# Shaping a nanobody against a CooT family nickel-binding protein

The target is a CooT family nickel-binding protein from Bacillota, and the sequence shown may be a single domain of it. The site lies mostly on strands, with some loop residues, and mixes hydrophobic side chains with amides and charged groups.

Target sequence: MCLANVYKGQEAPENLVLGNVQRIDIQNGQVFLTDLMDRQVVIEGELVSVDLVGNVAIVRETVR

The binder is a nanobody (VHH) of 121 residues, starting as: DVQLVESGGGLVQAGGSLRLSCAASGFTISDDIMYWGRQAPGKGREWVSDIRWDGGSTYYASSVKGRFTISRDNAKNTLYLQMNNLKPEDTALYYCVKAVREGSIITGFVWGQGTQVTVSS

Backbone model:
């Protein structure tokens, strides 16, 4: 099982949005993150990159 | 105090239509993204549709696209879901849902009590 750490902008500790993410869904300018405990966090923005070996995903926030 | 009160559900024959309403209080629906979700018997909750605060962009689950239309009336602080060409698989408890935010990050959701939609064949 691969679990991702999801960061907004750059991979840095202060940018971590959610760890142990098992599912990423994209809908209507939203990135839905679901972790192992079925907790769901949503970032308004777009998925920029996913490193499946490094278990890292980068999301760029949309500014209102 | 945030409140979401859904109405308009009922029993309808396949191919029929229903219009769901969600009266919101304690916040302004035009300030944020609003959702419709549903839960069919024995299944988990699923997202059905959403509408952004600016009114221009909408989302529909593939199972309802072309049949359901989300809209809102900002003057009445009310969210709507027009459901056409209903199918037995649309049978579910339908919920109006508000995002809970920290900036651009939605950290939780407020769900209404739901309105039952039952579609008979």
């Amino acid at each position: 099982m691969c679990l991702a750490n999801v960061y907004k902008g750059q991979e840095a500790p202060e940018n971590l949005v959610l760890g142990n993410v098992q599912r990423i869904d994209i809908q209507n300018g939203q990135v839905f993150l679901t972790d192992l405990m079925d907790r769901q966090v949503v970032i308004e923005g777009e998925l920029v990159s996913v490193d499946l070996v490094g278990n890292v995903a980068i999301v760029r926030e949309t500014v209102r | 105090d945030v409140q979401l009160v859904e109405s308009g559900g009922g029993l309808v024959q396949a191919g029929g239509s229903l219009r769901l309403s969600c009266a919101a209080s304690g916040f302004t629906i035009s300030d944020d993204i609003m959702y419709w979700g549903r839960q069919a018997p024995g299944k988990g909750r699923e997202w059905v549709s959403d509408i952004r605060w600016d009114g221009g962009s909408t989302y529909y689950a593939s199972s309802v696209k072309g049949r359901f239309t989300i809209s809102r009336d900002n003057a009445k602080n009310t969210l709507y879901l027009q459901m056409n060409n209903l199918k037995p698989e649309d049978t579910a408890l339908y919920y109006c849902v508000k995002a809970v935010r920290e900036g651009s990050i939605i950290t939780g959701f407020v769900w209404g009590q739901g309105t039952q939609v039952t579609v008979s064949s």

Numbering runs sequentially along each chain and follows no antibody scheme. Every structure and every verdict on binding here comes from computation, not from experiment.

At the start, the binder's CDR1 and CDR2 loops meet target Q27, N28 and Q30, and CDR2 also reaches target E44 and R64. Binder framework residue W47 rests on target F32 and hydrogen-bonds to target Q40, while CDR3 engages target V17, V42, E44 and E61. Each step makes one substitution in the incumbent, the best design so far, and is judged against it.

## F109L

Is F109L favourable or unfavourable for binding?

It is predicted to be strongly unfavourable. Binder F109, in CDR3, only grazes target Q40 and V42, yet with leucine there the binder cannot be placed reliably on the target. Such light contact does not explain so large a loss, though the aromatic ring may help support the loop. F109 stays.

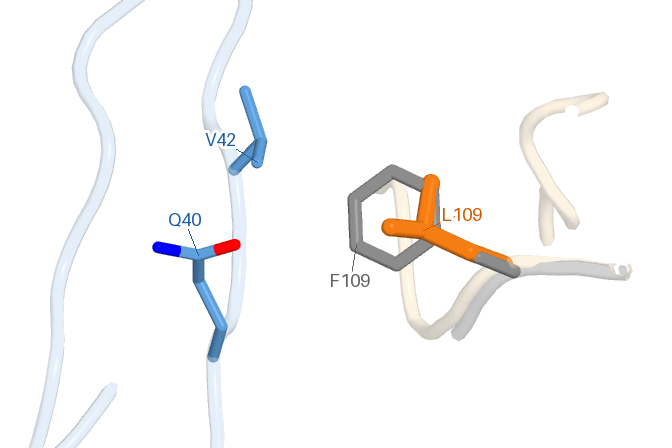
F109L laid onto the incumbent's pose, with the old side chain in gray, the new one in orange, and target Q40 and V42 in blue. Dashes in these pictures mark polar contacts in a single prediction; only those that persist from model to model count as bonds in the text.

## W53D

Is W53D good or bad for binding?

Very bad, by prediction. Binder W53, in CDR2, lies against target R64, and the aspartate variant has no dependable pose. Aspartate could in principle pair with arginine, but this spot seems to prefer a broad ring for the arginine to lie on. Nearby target E44 may also repel an acid. The incumbent stands.

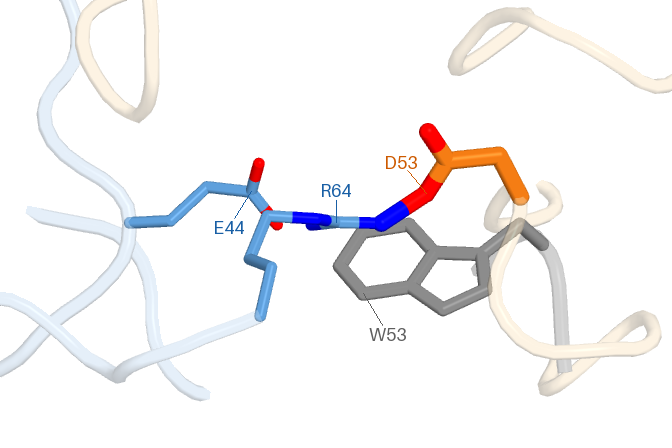
W53D with target E44 and R64.

## I106F

After I106F, how well does this binder bind?

Probably far less well than before. Binder I106, in CDR3, makes a backbone-to-backbone hydrogen bond with target V42 and nestles against the same residue. With phenylalanine, the modelled complex becomes uncertain. A plausible reading is that the larger ring cannot fit while the backbones stay paired, whereas β-branched isoleucine suits an extended chain. I106 is retained.

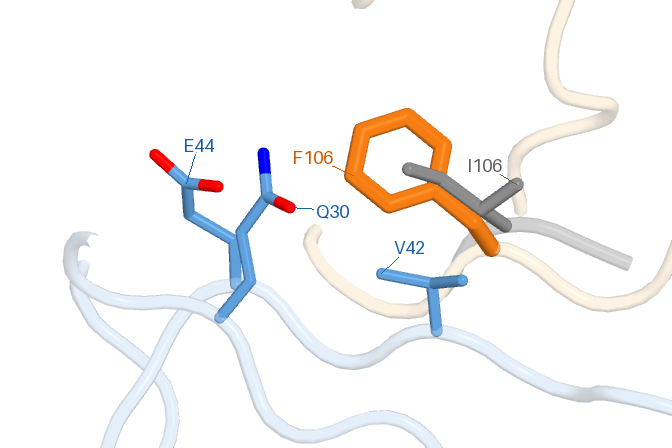
I106F with target Q30, V42 and E44.

## I105D

What is the net effect on binding when the incumbent takes on I105D?

A large net loss is predicted. Binder I105, in CDR3, makes hydrophobic contact with target V17, and no convincing arrangement emerges with aspartate. The short, charged side chain probably gives up that contact and is costly to strip of water. The substitution is dropped.

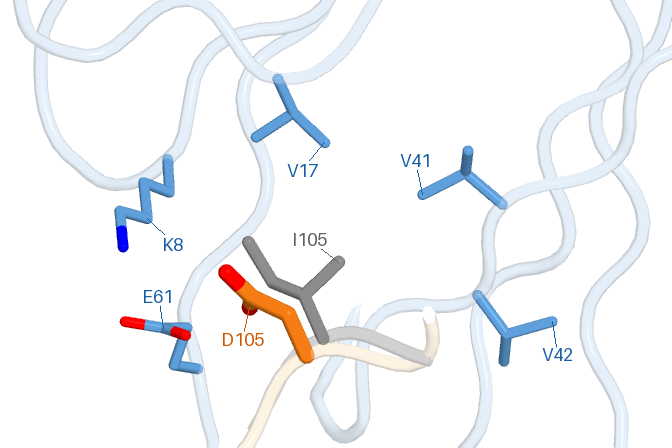
I105D laid onto the incumbent's pose, with target K8, V17, V41, V42 and E61.

## I33V

What does I33V do to binding?

It leaves predicted binding about unchanged. Binder I33, in CDR1, rests against target Q30, which valine, one carbon smaller, only brushes. The hydrogen bond from binder D50 to target Q27 also disappears. Neither contact appears decisive here, but without a gain the incumbent keeps I33.

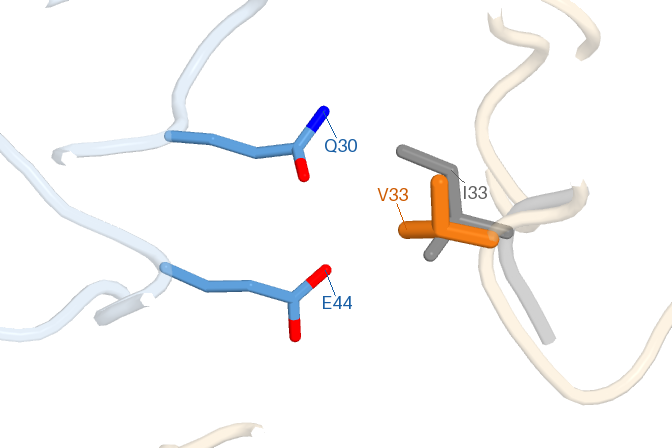
I33V with target Q30 and E44.

## A99G

Is A99G tolerated without loss of affinity?

Yes, and predicted affinity even improves. Binder position 99, in CDR3, has no lasting contact with the target as either alanine or glycine. Elsewhere, binder I33 settles against target E44 and binder S104 against target E61, while binder R52 loses its salt bridge to target E44. Glycine allows backbone angles that alanine disfavours, so it may let the loop seat differently. A99G is carried forward.

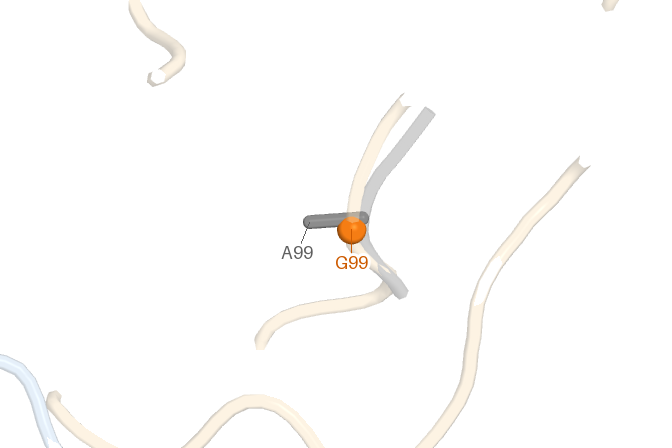
A99G, with no target residue near enough to be drawn.

## Y35T

Does Y35T count as favourable or unfavourable for binding?

Heavily unfavourable, according to the prediction. Binder Y35, in CDR1, hydrogen-bonds to target Q30 and leans on target Q30 and F32. The threonine variant finds no reliable placement. Threonine also has a hydroxyl, but it is probably too short to deliver it to the same place, and it lacks the ring. Y35 remains.

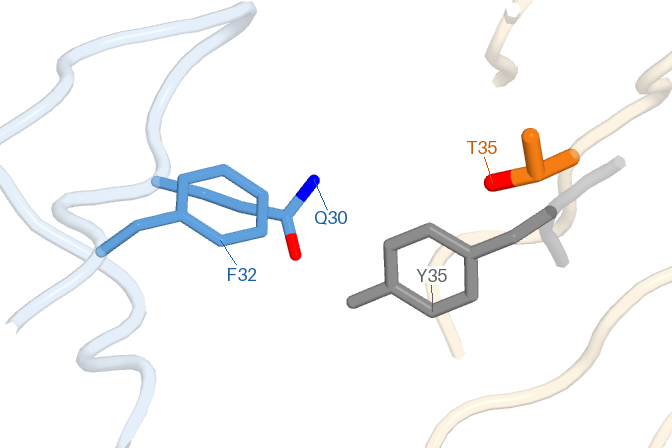
Y35T with target Q30 and F32.

## E102S

Is E102S good or bad for binding?

Neither, as far as the prediction shows. Binder position 102, in CDR3, holds no steady contact with the target before or after. Around it, binder R101 gains contact with target R64, and binder I105 with target I43. Binder S104 trades its hydrogen bond to target E61 for one to the backbone of target T62, and binder D50 loses its bond to target Q27. These shifts may cancel out, and E102 is kept.

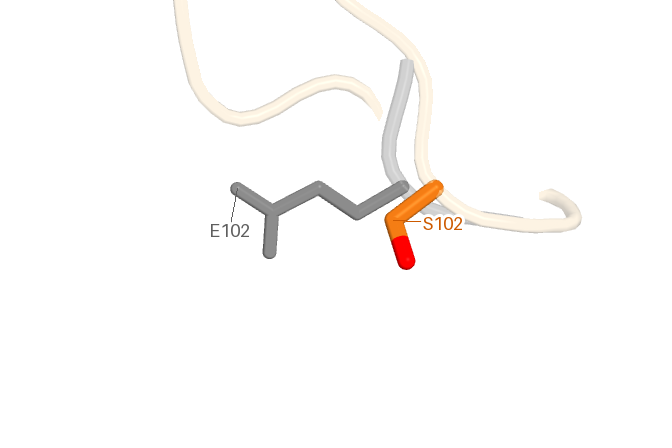
E102S, with no target residue close enough to show.

## I33V in the G99 background

After I33V, how well does the binder that carries G99 bind?

It is expected to bind about as well as before. Binder I33 now sits against both target Q30 and E44, and valine hardly reaches either. Binder D50 loses its hydrogen bond to target Q27, and binder R101 its salt bridge to target E44. These contacts appear dispensable, but the smaller side chain again brings no advantage, so I33 stays.

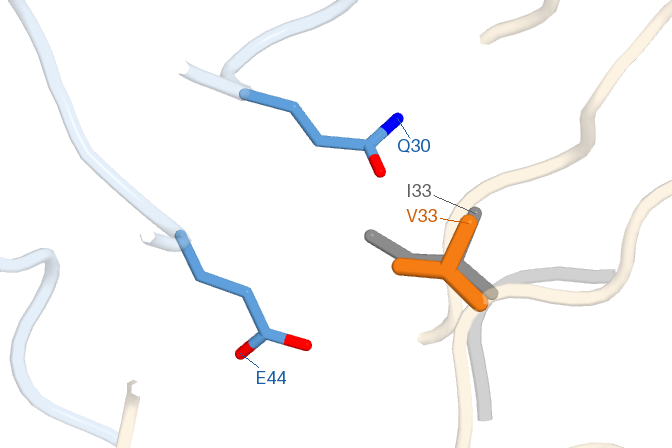
I33V beside target Q30 and E44.

## F109L in the G99 background

What is the net effect on binding when F109L is made alongside G99?

A large net loss in computed binding. In this incumbent, binder F109 presses on target V42, and leucine once more leaves the complex without a trustworthy pose. The same result in both backgrounds suggests that hydrophobicity alone is not enough, and that the ring's size or flat shape matters. The incumbent is unchanged.

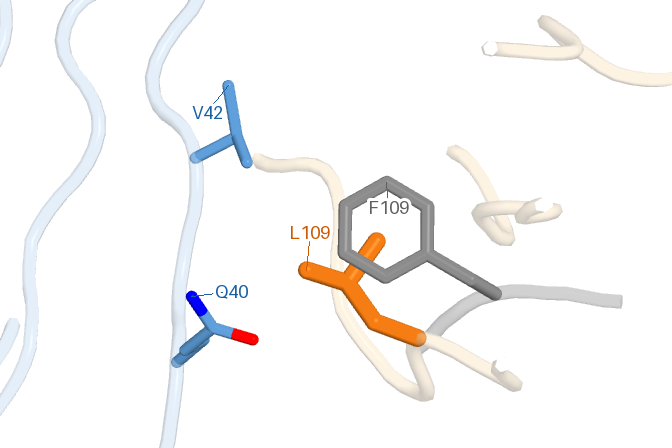
F109L with target Q40 and V42.

## S104I

What does S104I do to binding?

It impairs predicted binding. Binder S104, in CDR3, pairs its backbone with that of target E44, and both touches and hydrogen-bonds to target E61. Isoleucine keeps the backbone pairing and the touch but loses the bond to E61, and binder I105 comes away from target V17. A small hydroxyl side chain seems better suited to this acidic patch than a bulky hydrophobic one. S104 is retained.

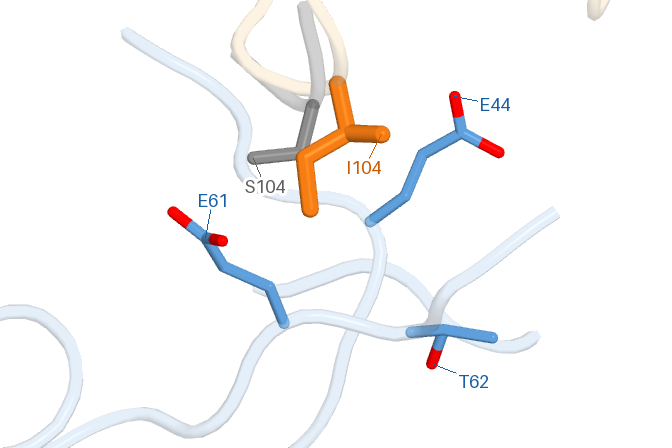
S104I with target E44, E61 and T62.

## V100I

Is V100I tolerated without loss of affinity?

Yes, and modelled affinity rises. Neither valine nor isoleucine at binder position 100, in CDR3, keeps up a contact with the target, so the contacts do not explain the gain. The extra carbon might improve packing within the binder. V100I joins A99G in the incumbent.

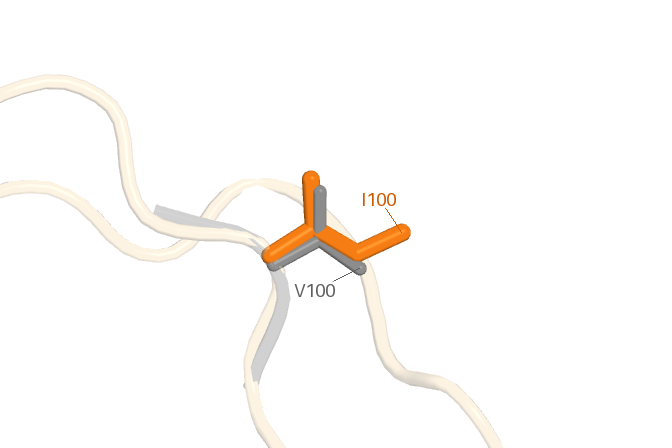
V100I, with no target residue within drawing range.

## Y35G

Is Y35G favourable or unfavourable for binding?

It is predicted to be severely unfavourable. Binder Y35 lies against target Q30 and hydrogen-bonds to it, and with glycine no well-defined complex is found. Removing the side chain takes away both ring and hydroxyl, probably leaving a gap and perhaps loosening the binder's own strand. The substitution is discarded.

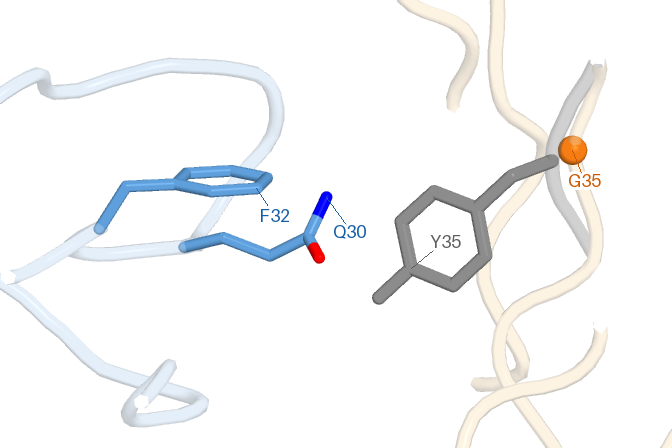
Y35G laid onto the incumbent's pose, with target Q30 and F32.

## I29F

Is I29F good or bad for binding?

Good, by prediction. Binder position 29, in CDR1, makes no persistent target contact with either side chain, so the interface offers no direct explanation. Phenylalanine is common here in nanobodies, where it tucks inward beneath the loop, and it may steady CDR1 in this one. I29F is carried forward with A99G and V100I.

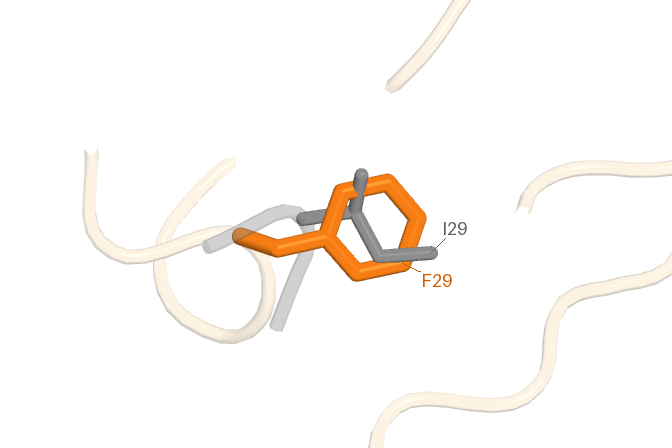
I29F, with no target residue near enough to appear.

## Y35F

After Y35F, how well does this binder bind?

It is expected to bind far less well. Binder Y35 touches and hydrogen-bonds to target Q30, whereas phenylalanine lies against target F32 instead. Binder D50 also loses its hydrogen bond to target Q30 and its close fit with target N28, although binder T58 gains a backbone hydrogen bond to N28.

Only a hydroxyl has been removed. Together with the threonine and glycine results, this suggests that the site needs a hydroxyl held at the full reach of the ring. Y35 stays.

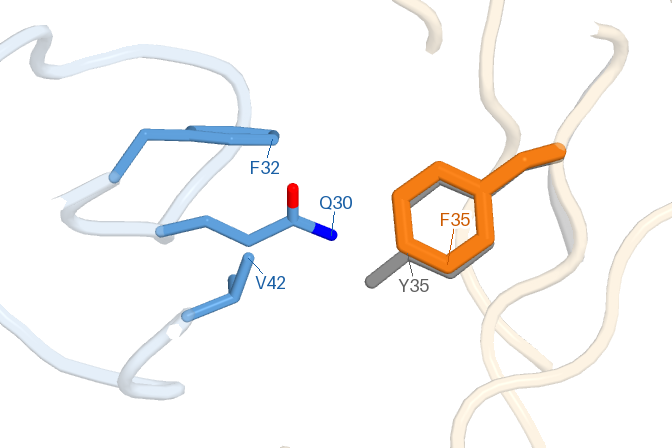
Y35F with target Q30, F32 and V42.

## W53P

What is the net effect on binding when the incumbent takes on W53P?

A large net loss is predicted. Binder W53 rests on target R64, while proline makes no steady contact, and the backbone hydrogen bond from binder D31 to R64 goes too. Binder S104 switches its hydrogen bond from the backbone of target T62 to target E61. As with aspartate, losing the broad ring is a likely cause, and proline may also distort CDR2. W53 is kept.

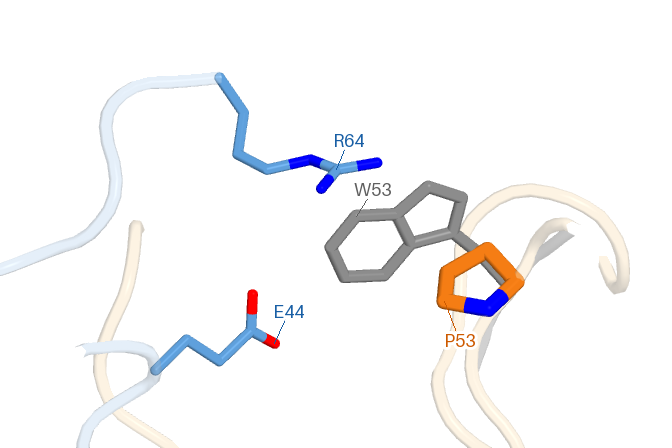
W53P with target E44 and R64.

## I105E

What does I105E do to binding?

It weakens modelled binding. Binder I105 sits against target V17, whereas glutamate lies along target K8 and I43 and forms a salt bridge with K8. Binder Y59 gains a hydrogen bond to target Q27, and binder S104 exchanges its bond to the backbone of target T62 for one to target E61.

The new contacts apparently do not repay the lost hydrophobic one. Glutamate's longer reach may be why the setback is milder than with aspartate, though the incumbents differ. I105 remains.

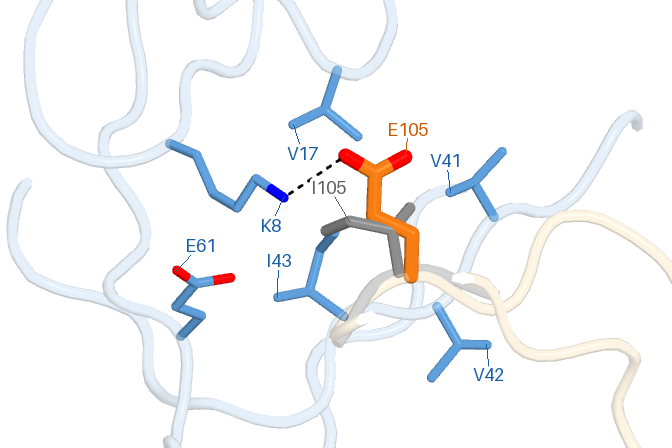
I105E with target K8, V17, V41, V42, I43 and E61.

## Y59L

Is Y59L tolerated without loss of affinity?

No, predicted affinity falls sharply. Binder Y59, in CDR2, lies across target Q27 and N28, and the leucine variant cannot be positioned with any certainty. A flat ring with a polar tip probably suits these amide side chains better than a shorter, branched hydrocarbon does. The incumbent stands.

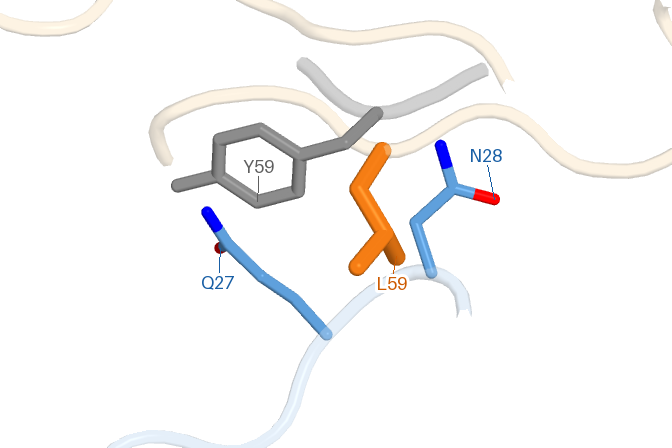
Y59L with target Q27 and N28.

## I29F+A99G+V100I

Which design comes out best overall?

It is I29F+A99G+V100I, which has a confidently modelled interface and is predicted to bind far better than the starting nanobody.

Its sequence: DVQLVESGGGLVQAGGSLRLSCAASGFTFSDDIMYWGRQAPGKGREWVSDIRWDGGSTYYASSVKGRFTISRDNAKNTLYLQMNNLKPEDTALYYCVKGIREGSIITGFVWGQGTQVTVSS

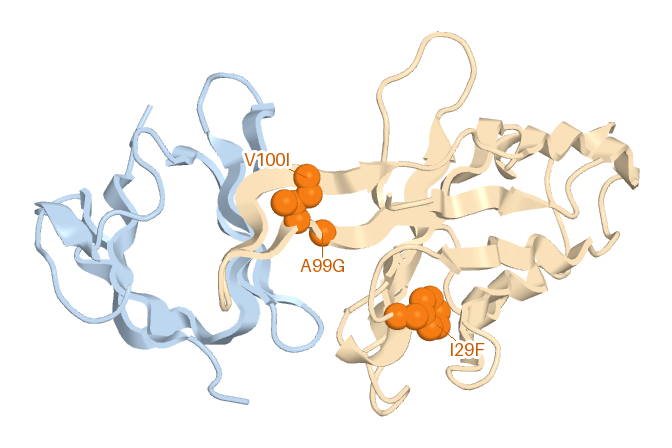
The whole final complex, with the target in pale blue, the binder in pale orange and the I29F, A99G and V100I side chains as orange spheres.

What does this target want from a binder?

The predictions favour aromatic side chains against the target's polar ones: binder Y35 with its hydroxyl on target Q30, binder Y59 across target Q27 and N28, and binder W53 against target R64. Binder W47, D50 and S57 add contacts around target N28, Q30, F32 and Q40, though no step tests them.

In CDR3, they favour backbone pairing from binder S104 and I106 to target E44 and V42, with a small polar side chain at 104 and isoleucine at 106. They also favour hydrophobic binder I105 against target V17, and a ring at binder position 109. The gains come from binder F29, G99 and I100, which make no steady target contact and may act by shaping the loops. Binder position 33 accepts valine, and 102 accepts serine, without benefit.

On the binder, the predictions argue against removing the hydroxyl at 35, replacing the rings at 35, 53, 59 or 109, adding bulk at 104 or 106, and placing an acid at 105, even one that forms a salt bridge.